The target is an ADF-H domain-containing protein from Methylobacterium. Its binding site spans several strands, an adjoining helix, nearby loops and the end of the chain.

Target sequence: MIEPNQTAHIVKVSWCDEGMPNGRLTMFYAALTGSPEEAVELVRQAVKADAEVELTEARLSQDTAQAIDLLPGFARAL

Starting minibinder, 69 residues: SLREELRRIVREMRRAVERIRRQGRPEAREWAEMVEVYEEAARYSPGSVKDALRSARVLLEALRREASQ

Co-folded model of the target and the binder:
């Protein structure tokens, strides 16, 4: 059951890739948490220590998070 | 083919993002950036196409639901 204060925060992750001299790899995660600080922390734990982790303004509603099987307290790669 | 299917999904994502943009929602730019990641996967990496396809289907479902609200 999703608590009222939880929302799916979209978190951008990027890092330099040796196979792409002037490029960066970018990935996104959705994290269903009660605060943006929790979302960023969850994603930092899931990615490389040298990755840049940035909260975006994008959010998924609780209904959408449920539809894609995103569970409270979890993050998933998109 | 899987690459053709991924390109089709990316096209549908772009349509959903445009709907979100027309609703005046500022996060549409960030959604568009996400879609570009999958478009690059469709163009550049045969080895990652299956993973990209799986993730792209999830994102498309999310975008369609958000665009409807």
């Amino acid at each position: 059951m999703i608590e009222p204060n939880q929302t799916a925060h979209i978190v951008k992750v990027s890092w330099c890739d040796e196979g792409m001299p002037n490029g960066r790899l970018t990935m996104f995660y959705a994290a269903l948490t009660g605060s943006p600080e929790e979302a960023v922390e969850l994603v930092r734990q899931a990615v490389k220590a040298d990755a840049e982790v940035e909260l975006t303004e994008a959010r998924l509603s609780q209904d959408t998070a449920q539809a894609i099987d995103l569970l409270p307290g979890f993050a998933r790669a998109l | 083919s899987l690459r053709e299917e991924l390109r089709r999904i990316v096209r549908e994502m772009r349509r959903a993002v445009e709907r979100i943009r027309r609703q005046g929602r500022p996060e549409a730019r960030e959604w568009a950036e996400m879609v570009e990641v999958y478009e690059e996967a469709a163009r550049y990496s045969p080895g990652s196409v299956k993973d990209a396809l799986r993730s792209a289907r999830v994102l498309l479902e999310a975008l369609r639901r958000e665009a409807s609200q």

All structures here were computed, so every effect on binding is a prediction rather than a measurement.

The starting binder met the target mainly through its second and third helices. From helix 2, W31, M34 and Y38 covered a hydrophobic surface formed by target I10, F28, L60 and L78. From helix 3, V58 and R65 rested on the target's helix, while E66 hydrogen-bonded to target S61 and T64. Each step modified the running best, initially this design.

The first step, E33D + A62G, was predicted to be damaging. E33 in helix 2 had formed a salt bridge with target K12 and touched F28, while A62 in helix 3 had lain against target L60. The variant could not be placed reliably. Aspartate shortens the reach of the charge and glycine tends to destabilize helices, so either substitution could have been responsible.

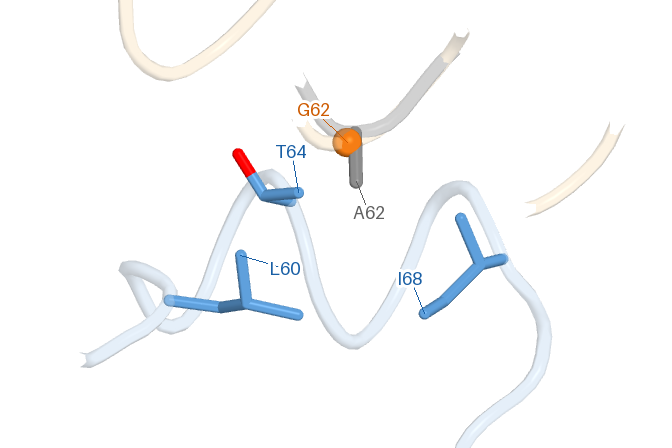
A62G overlaid on the earlier pose, with the old side chain in gray, the new in orange and target L60, T64 and I68 in blue. Dashes in these pictures mark polar contacts in a single prediction; the text goes by what most predictions agree on, which may be fewer bonds.

E27R + S55M was computed to be strongly unfavorable. The binder's loop residue E27 had contacted target A58, and S55 in helix 3 had only grazed target L78. No dependable complex emerged, and these modest original contacts did not explain so large an effect.

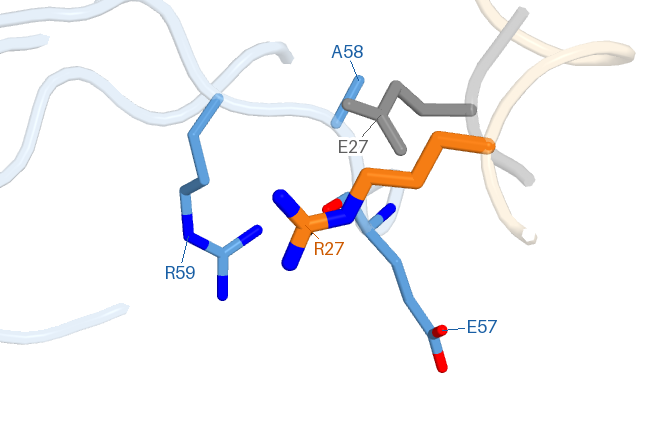
E27R beside target E57, A58 and R59.

For M34V + E66F, the predicted effect was severely damaging, and the binding geometry was uncertain. M34 had reached target I10, F28 and L78, a span that the shorter valine might not cover. Phenylalanine, meanwhile, could not reproduce the side-chain hydrogen bonds of binder E66.

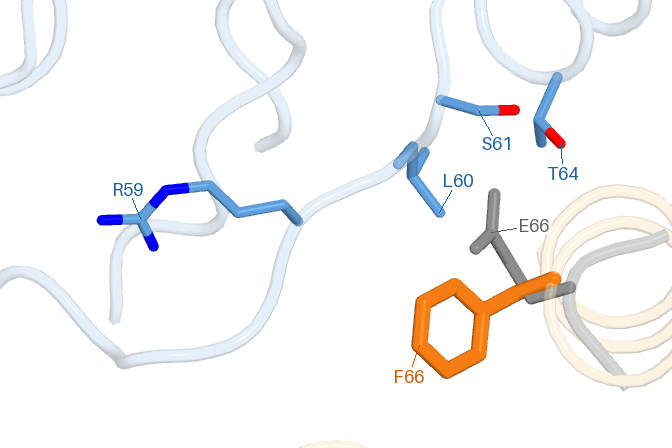
E66F overlaid on the earlier pose, near target R59, L60, S61 and T64.

The single substitution M34T was computed to be unfavorable. Threonine retained target F28 but lost I10 and L78, and a new hydrogen bond from binder E30 to target T56 did not make up the difference. This hydrophobic patch appeared to need a long, nonpolar side chain.

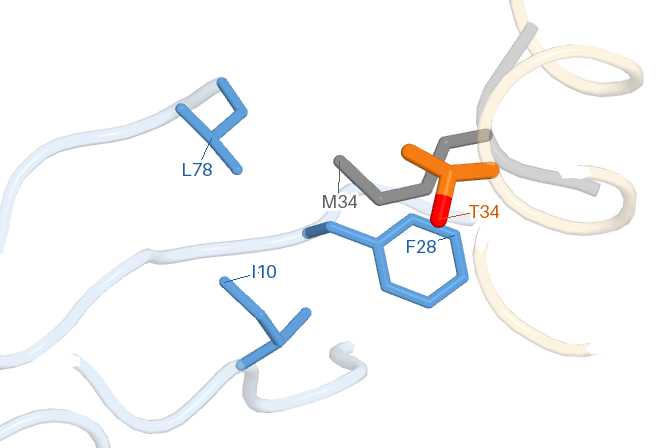
M34T with target I10, F28 and L78.

E66R alone was predicted to be damaging and left the binder without a well-defined placement. Glutamate had rested on target L60 and accepted hydrogen bonds from S61, including its backbone, and T64. Arginine, a positively charged donor, was probably a poor match for these groups at the start of the target's helix.

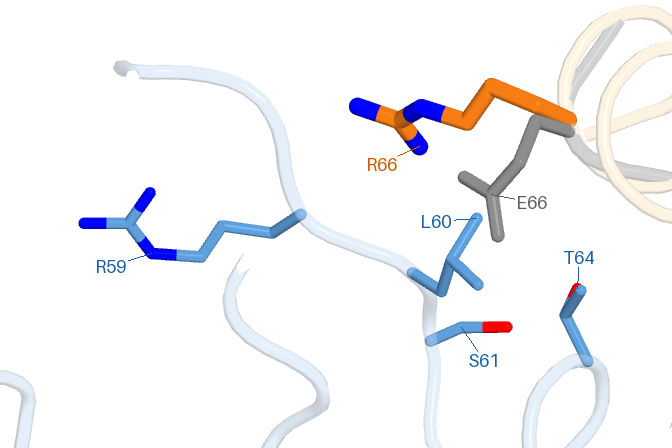
E66R superimposed on the earlier pose, beside target R59, L60, S61 and T64.

In helix 2, E30H was predicted to be tolerated, with no clear gain. Histidine gave up glutamate's hydrogen bonds to the backbone of target E57 and A58 but lay against both residues and T56. Binder R29 also gained a salt bridge to target E57. The original bonds thus seemed replaceable.

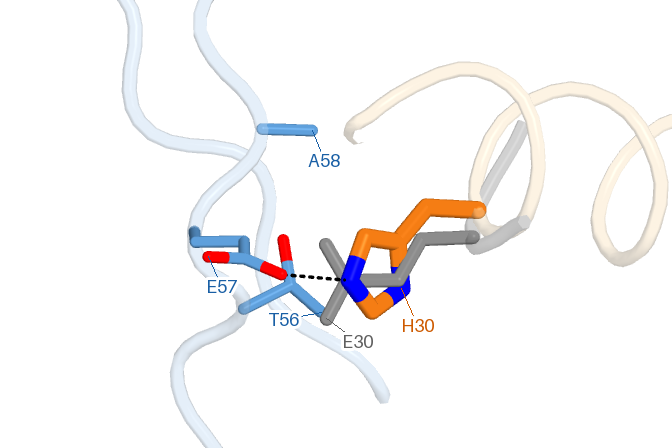
E30H beside target T56, E57 and A58.

The next step, V37I + A62T, was computed to be unfavorable. Binder V37 had contacted target T26, and binder A62 target L60. Both substitutions added bulk and may have crowded the interface, although without a reliable model of the complex the cause remained open.

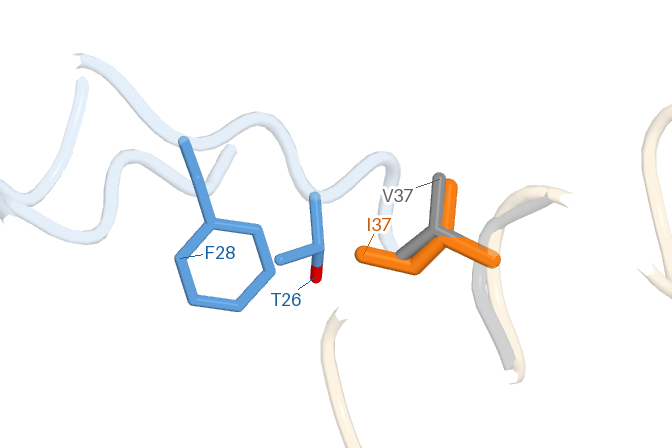
V37I overlaid on the earlier pose, with target T26 and F28.

With E30P + R65E, the computed effect was neutral. Proline touched target E57 and A58 without hydrogen bonding, and E65 kept arginine's contacts with target T64 and A67 despite the reversed charge. Packing elsewhere showed both gains and losses. Neither original charge appeared essential.

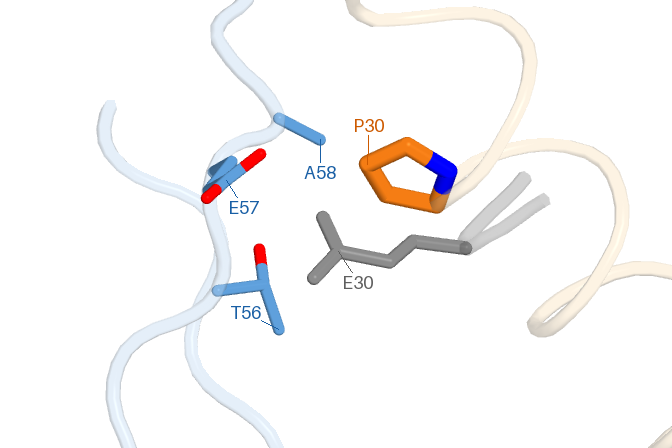
E30P near target T56, E57 and A58.

E33S + E66N was predicted to be highly damaging, and no trustworthy arrangement was found. Serine removed the charge that had paired with target K12, while asparagine offered a shorter, neutral group to target S61 and T64. Altering polar contacts on both helices together may have been too costly.

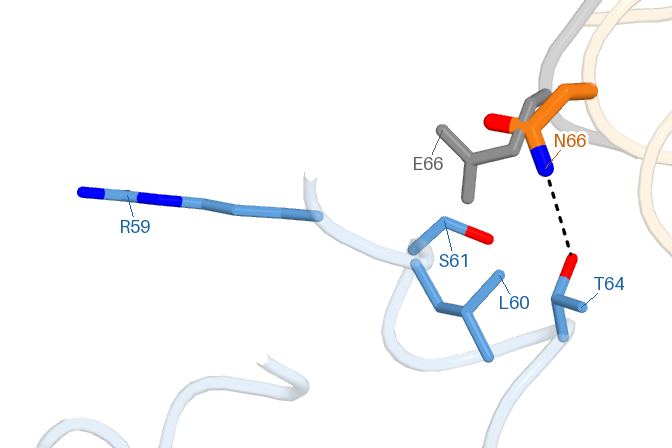
E66N with target R59, L60, S61 and T64.

The pair E30I + L59D was computed to be very unfavorable and gave no convincing complex. Isoleucine could not make the hydrogen bonds of binder E30, but their loss had been tolerated before. L59 in helix 3 had lacked a steady target contact, so aspartate there may have disturbed the binder's own packing, a possibility this pair could not isolate.

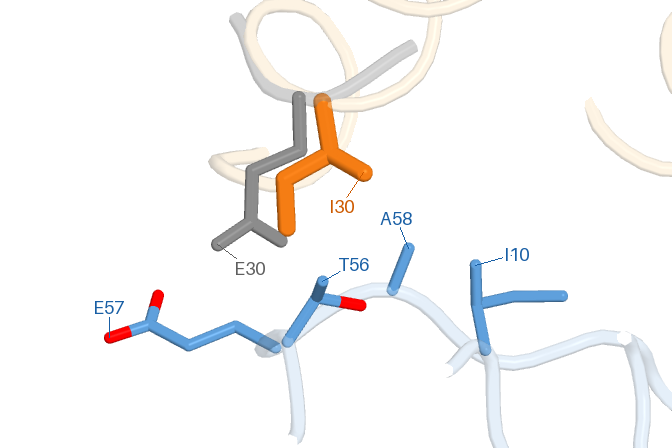
E30I superimposed on the earlier pose, near target I10, T56, E57 and A58.

S55R was predicted to be advantageous, and it replaced the starting design as the running best. Where serine had scarcely reached target L78, arginine lay against both A77 and L78. Its length probably allowed helix 3 to bridge the gap to the target's C terminus.

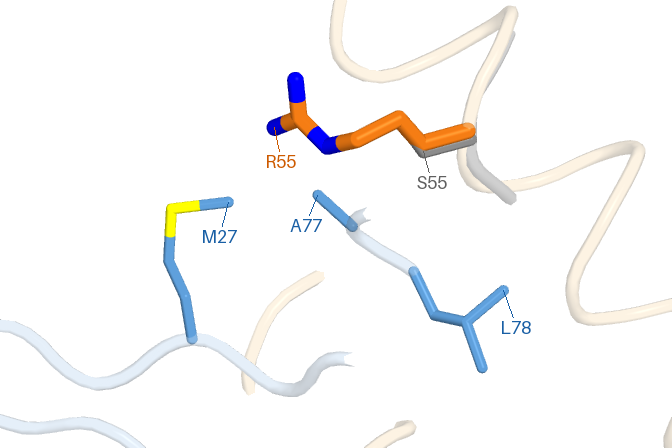
S55R beside target M27, A77 and L78.

On this background, R55Q + E61Q was predicted to be tolerated but no better, and was not retained. Q55 only brushed target M27, A77 and L78. Farther along helix 3, Q61 turned glutamate's marginal contacts into packing against target I68 and a hydrogen bond to the A67 backbone. A gain at one position may have offset a loss at the other.

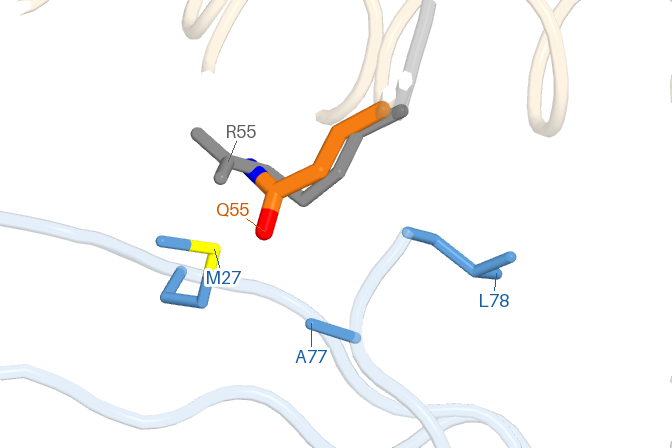
R55Q with target M27, A77 and L78.

E61Q + E66T was computed to be roughly neutral, leaving the running best unchanged. Q61 again engaged target A67 and I68, whereas T66 lost the hydrogen bonds to target S61 and T64 and hardly touched L60. Binder E66 was therefore replaceable in this setting, perhaps because Q61 and R55 supplied support absent from the earlier variants.

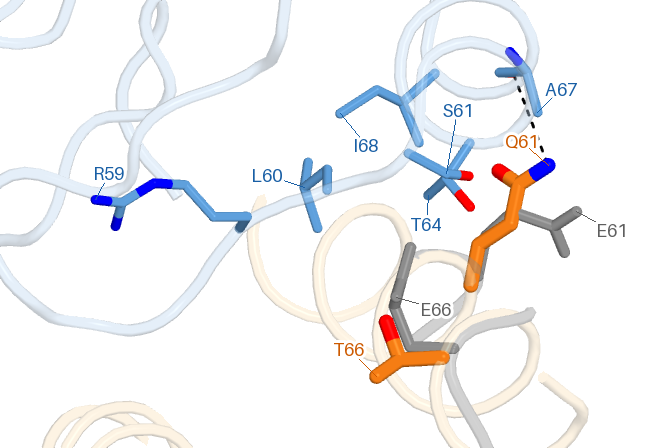
E61Q + E66T among target R59, L60, S61, T64, A67 and I68.

For L59W, the computed result was unfavorable. Leucine had by now lightly touched target L78, and tryptophan extended across I10, L60 and L78. However, binder W31 lost target I10, and binder M34 lost target L78. The large ring may have crowded its neighbors, but the preceding step had tolerated the same losses, so contacts alone did not explain the outcome.

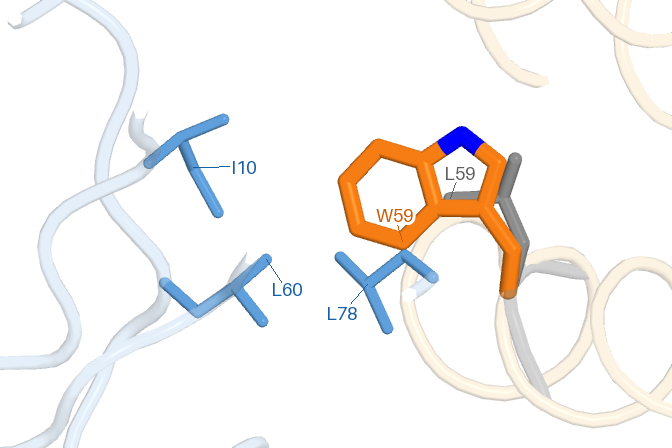
L59W near target I10, L60 and L78.

E30A + A62L was predicted to be severely damaging. A30 touched only target A58 and made no hydrogen bonds. L62 pressed against target T64 and I68, which alanine had merely skimmed, and binder W31 lost target I10 and R59. Every pair that replaced binder A62 had fared poorly, suggesting a preference for alanine, though the position was never varied alone.

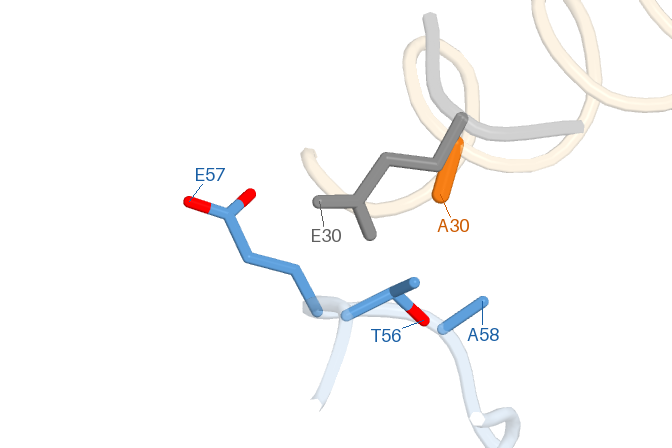
E30A with target T56, E57 and A58.

E27L + W31Y was computed to be favorable and joined R55 in the running best. L27 kept target A58 and added E57. Y31 exchanged tryptophan's packing against target I10, A58, R59 and L60 for a hydrogen bond to the R59 backbone. Binder E40 and R55 gained target M20 and M27, respectively, while binder E30 withdrew from target T56 and E57. Either the new hydrogen bond or the removal of a negative charge near target E57 could have helped.

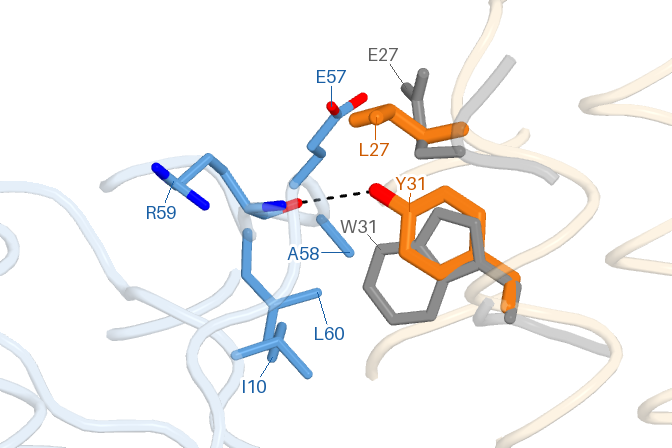
E27L + W31Y among target I10, E57, A58, R59 and L60.

S48I + L59F was predicted to be strongly advantageous and was carried forward. Early in helix 3, I48 reached target L25, where serine had made no lasting contact. F59, like leucine before it, lay against target L78, perhaps fitting more easily than tryptophan had. Binder Y44 gained target M20, binder Y31 gained target L60, and binder L27 traded target E57 for R59, although binder E33 lost target K12 and F28. Broader hydrophobic coverage plausibly explained the gain, but neither substitution could be credited alone.

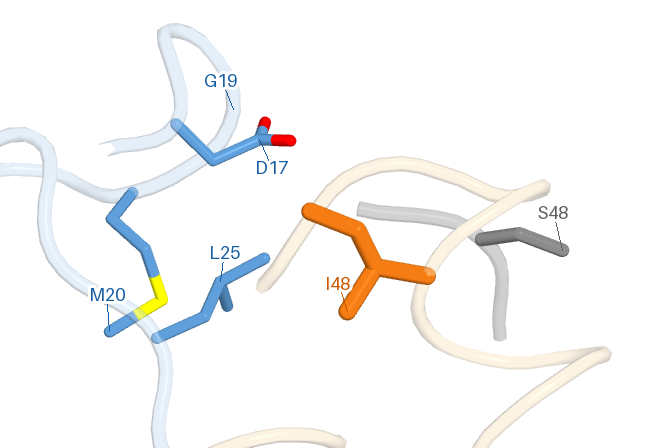
S48I with the old binder overlaid on the new pose, near target D17, G19, M20 and L25.

The best design overall carried E27L + W31Y + S48I + S55R + L59F and was computed to be far more favorable than the start.

Final sequence: SLREELRRIVREMRRAVERIRRQGRPLAREYAEMVEVYEEAARYSPGIVKDALRRARVFLEALRREASQ

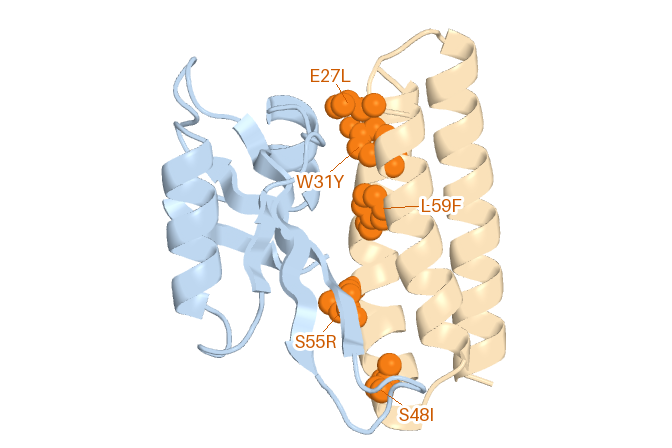
The final complex, with the target in pale blue, the binder in pale orange and side chains that differ from the start as orange spheres.

Against this target, the predictions favored broad hydrophobic packing supported by hydrogen bonds to the target's backbone. At the center, they preferred the long, nonpolar M34 against target I10 and F28, with binder V37 and Y38 alongside. At target L78, they favored the reach of R55, which, like binder Y38, hydrogen-bonded to that residue's backbone in the final model. Two binder pairs were supported only jointly: nonpolar L27 with hydrogen-bonding Y31 near target R59, and hydrophobic I48 with F59 at target L25 and L78. Along the target's helix, a hydrogen-bonding partner seemed useful, either binder E66 or possibly Q61.

Binder positions 30 and 65 accepted some variation. The predictions argued against a short polar residue at binder position 34, arginine at 66 and tryptophan at 59. Less directly, paired substitutions cautioned against aspartate at 59, a shorter side chain at 33 and replacing the alanine at 62.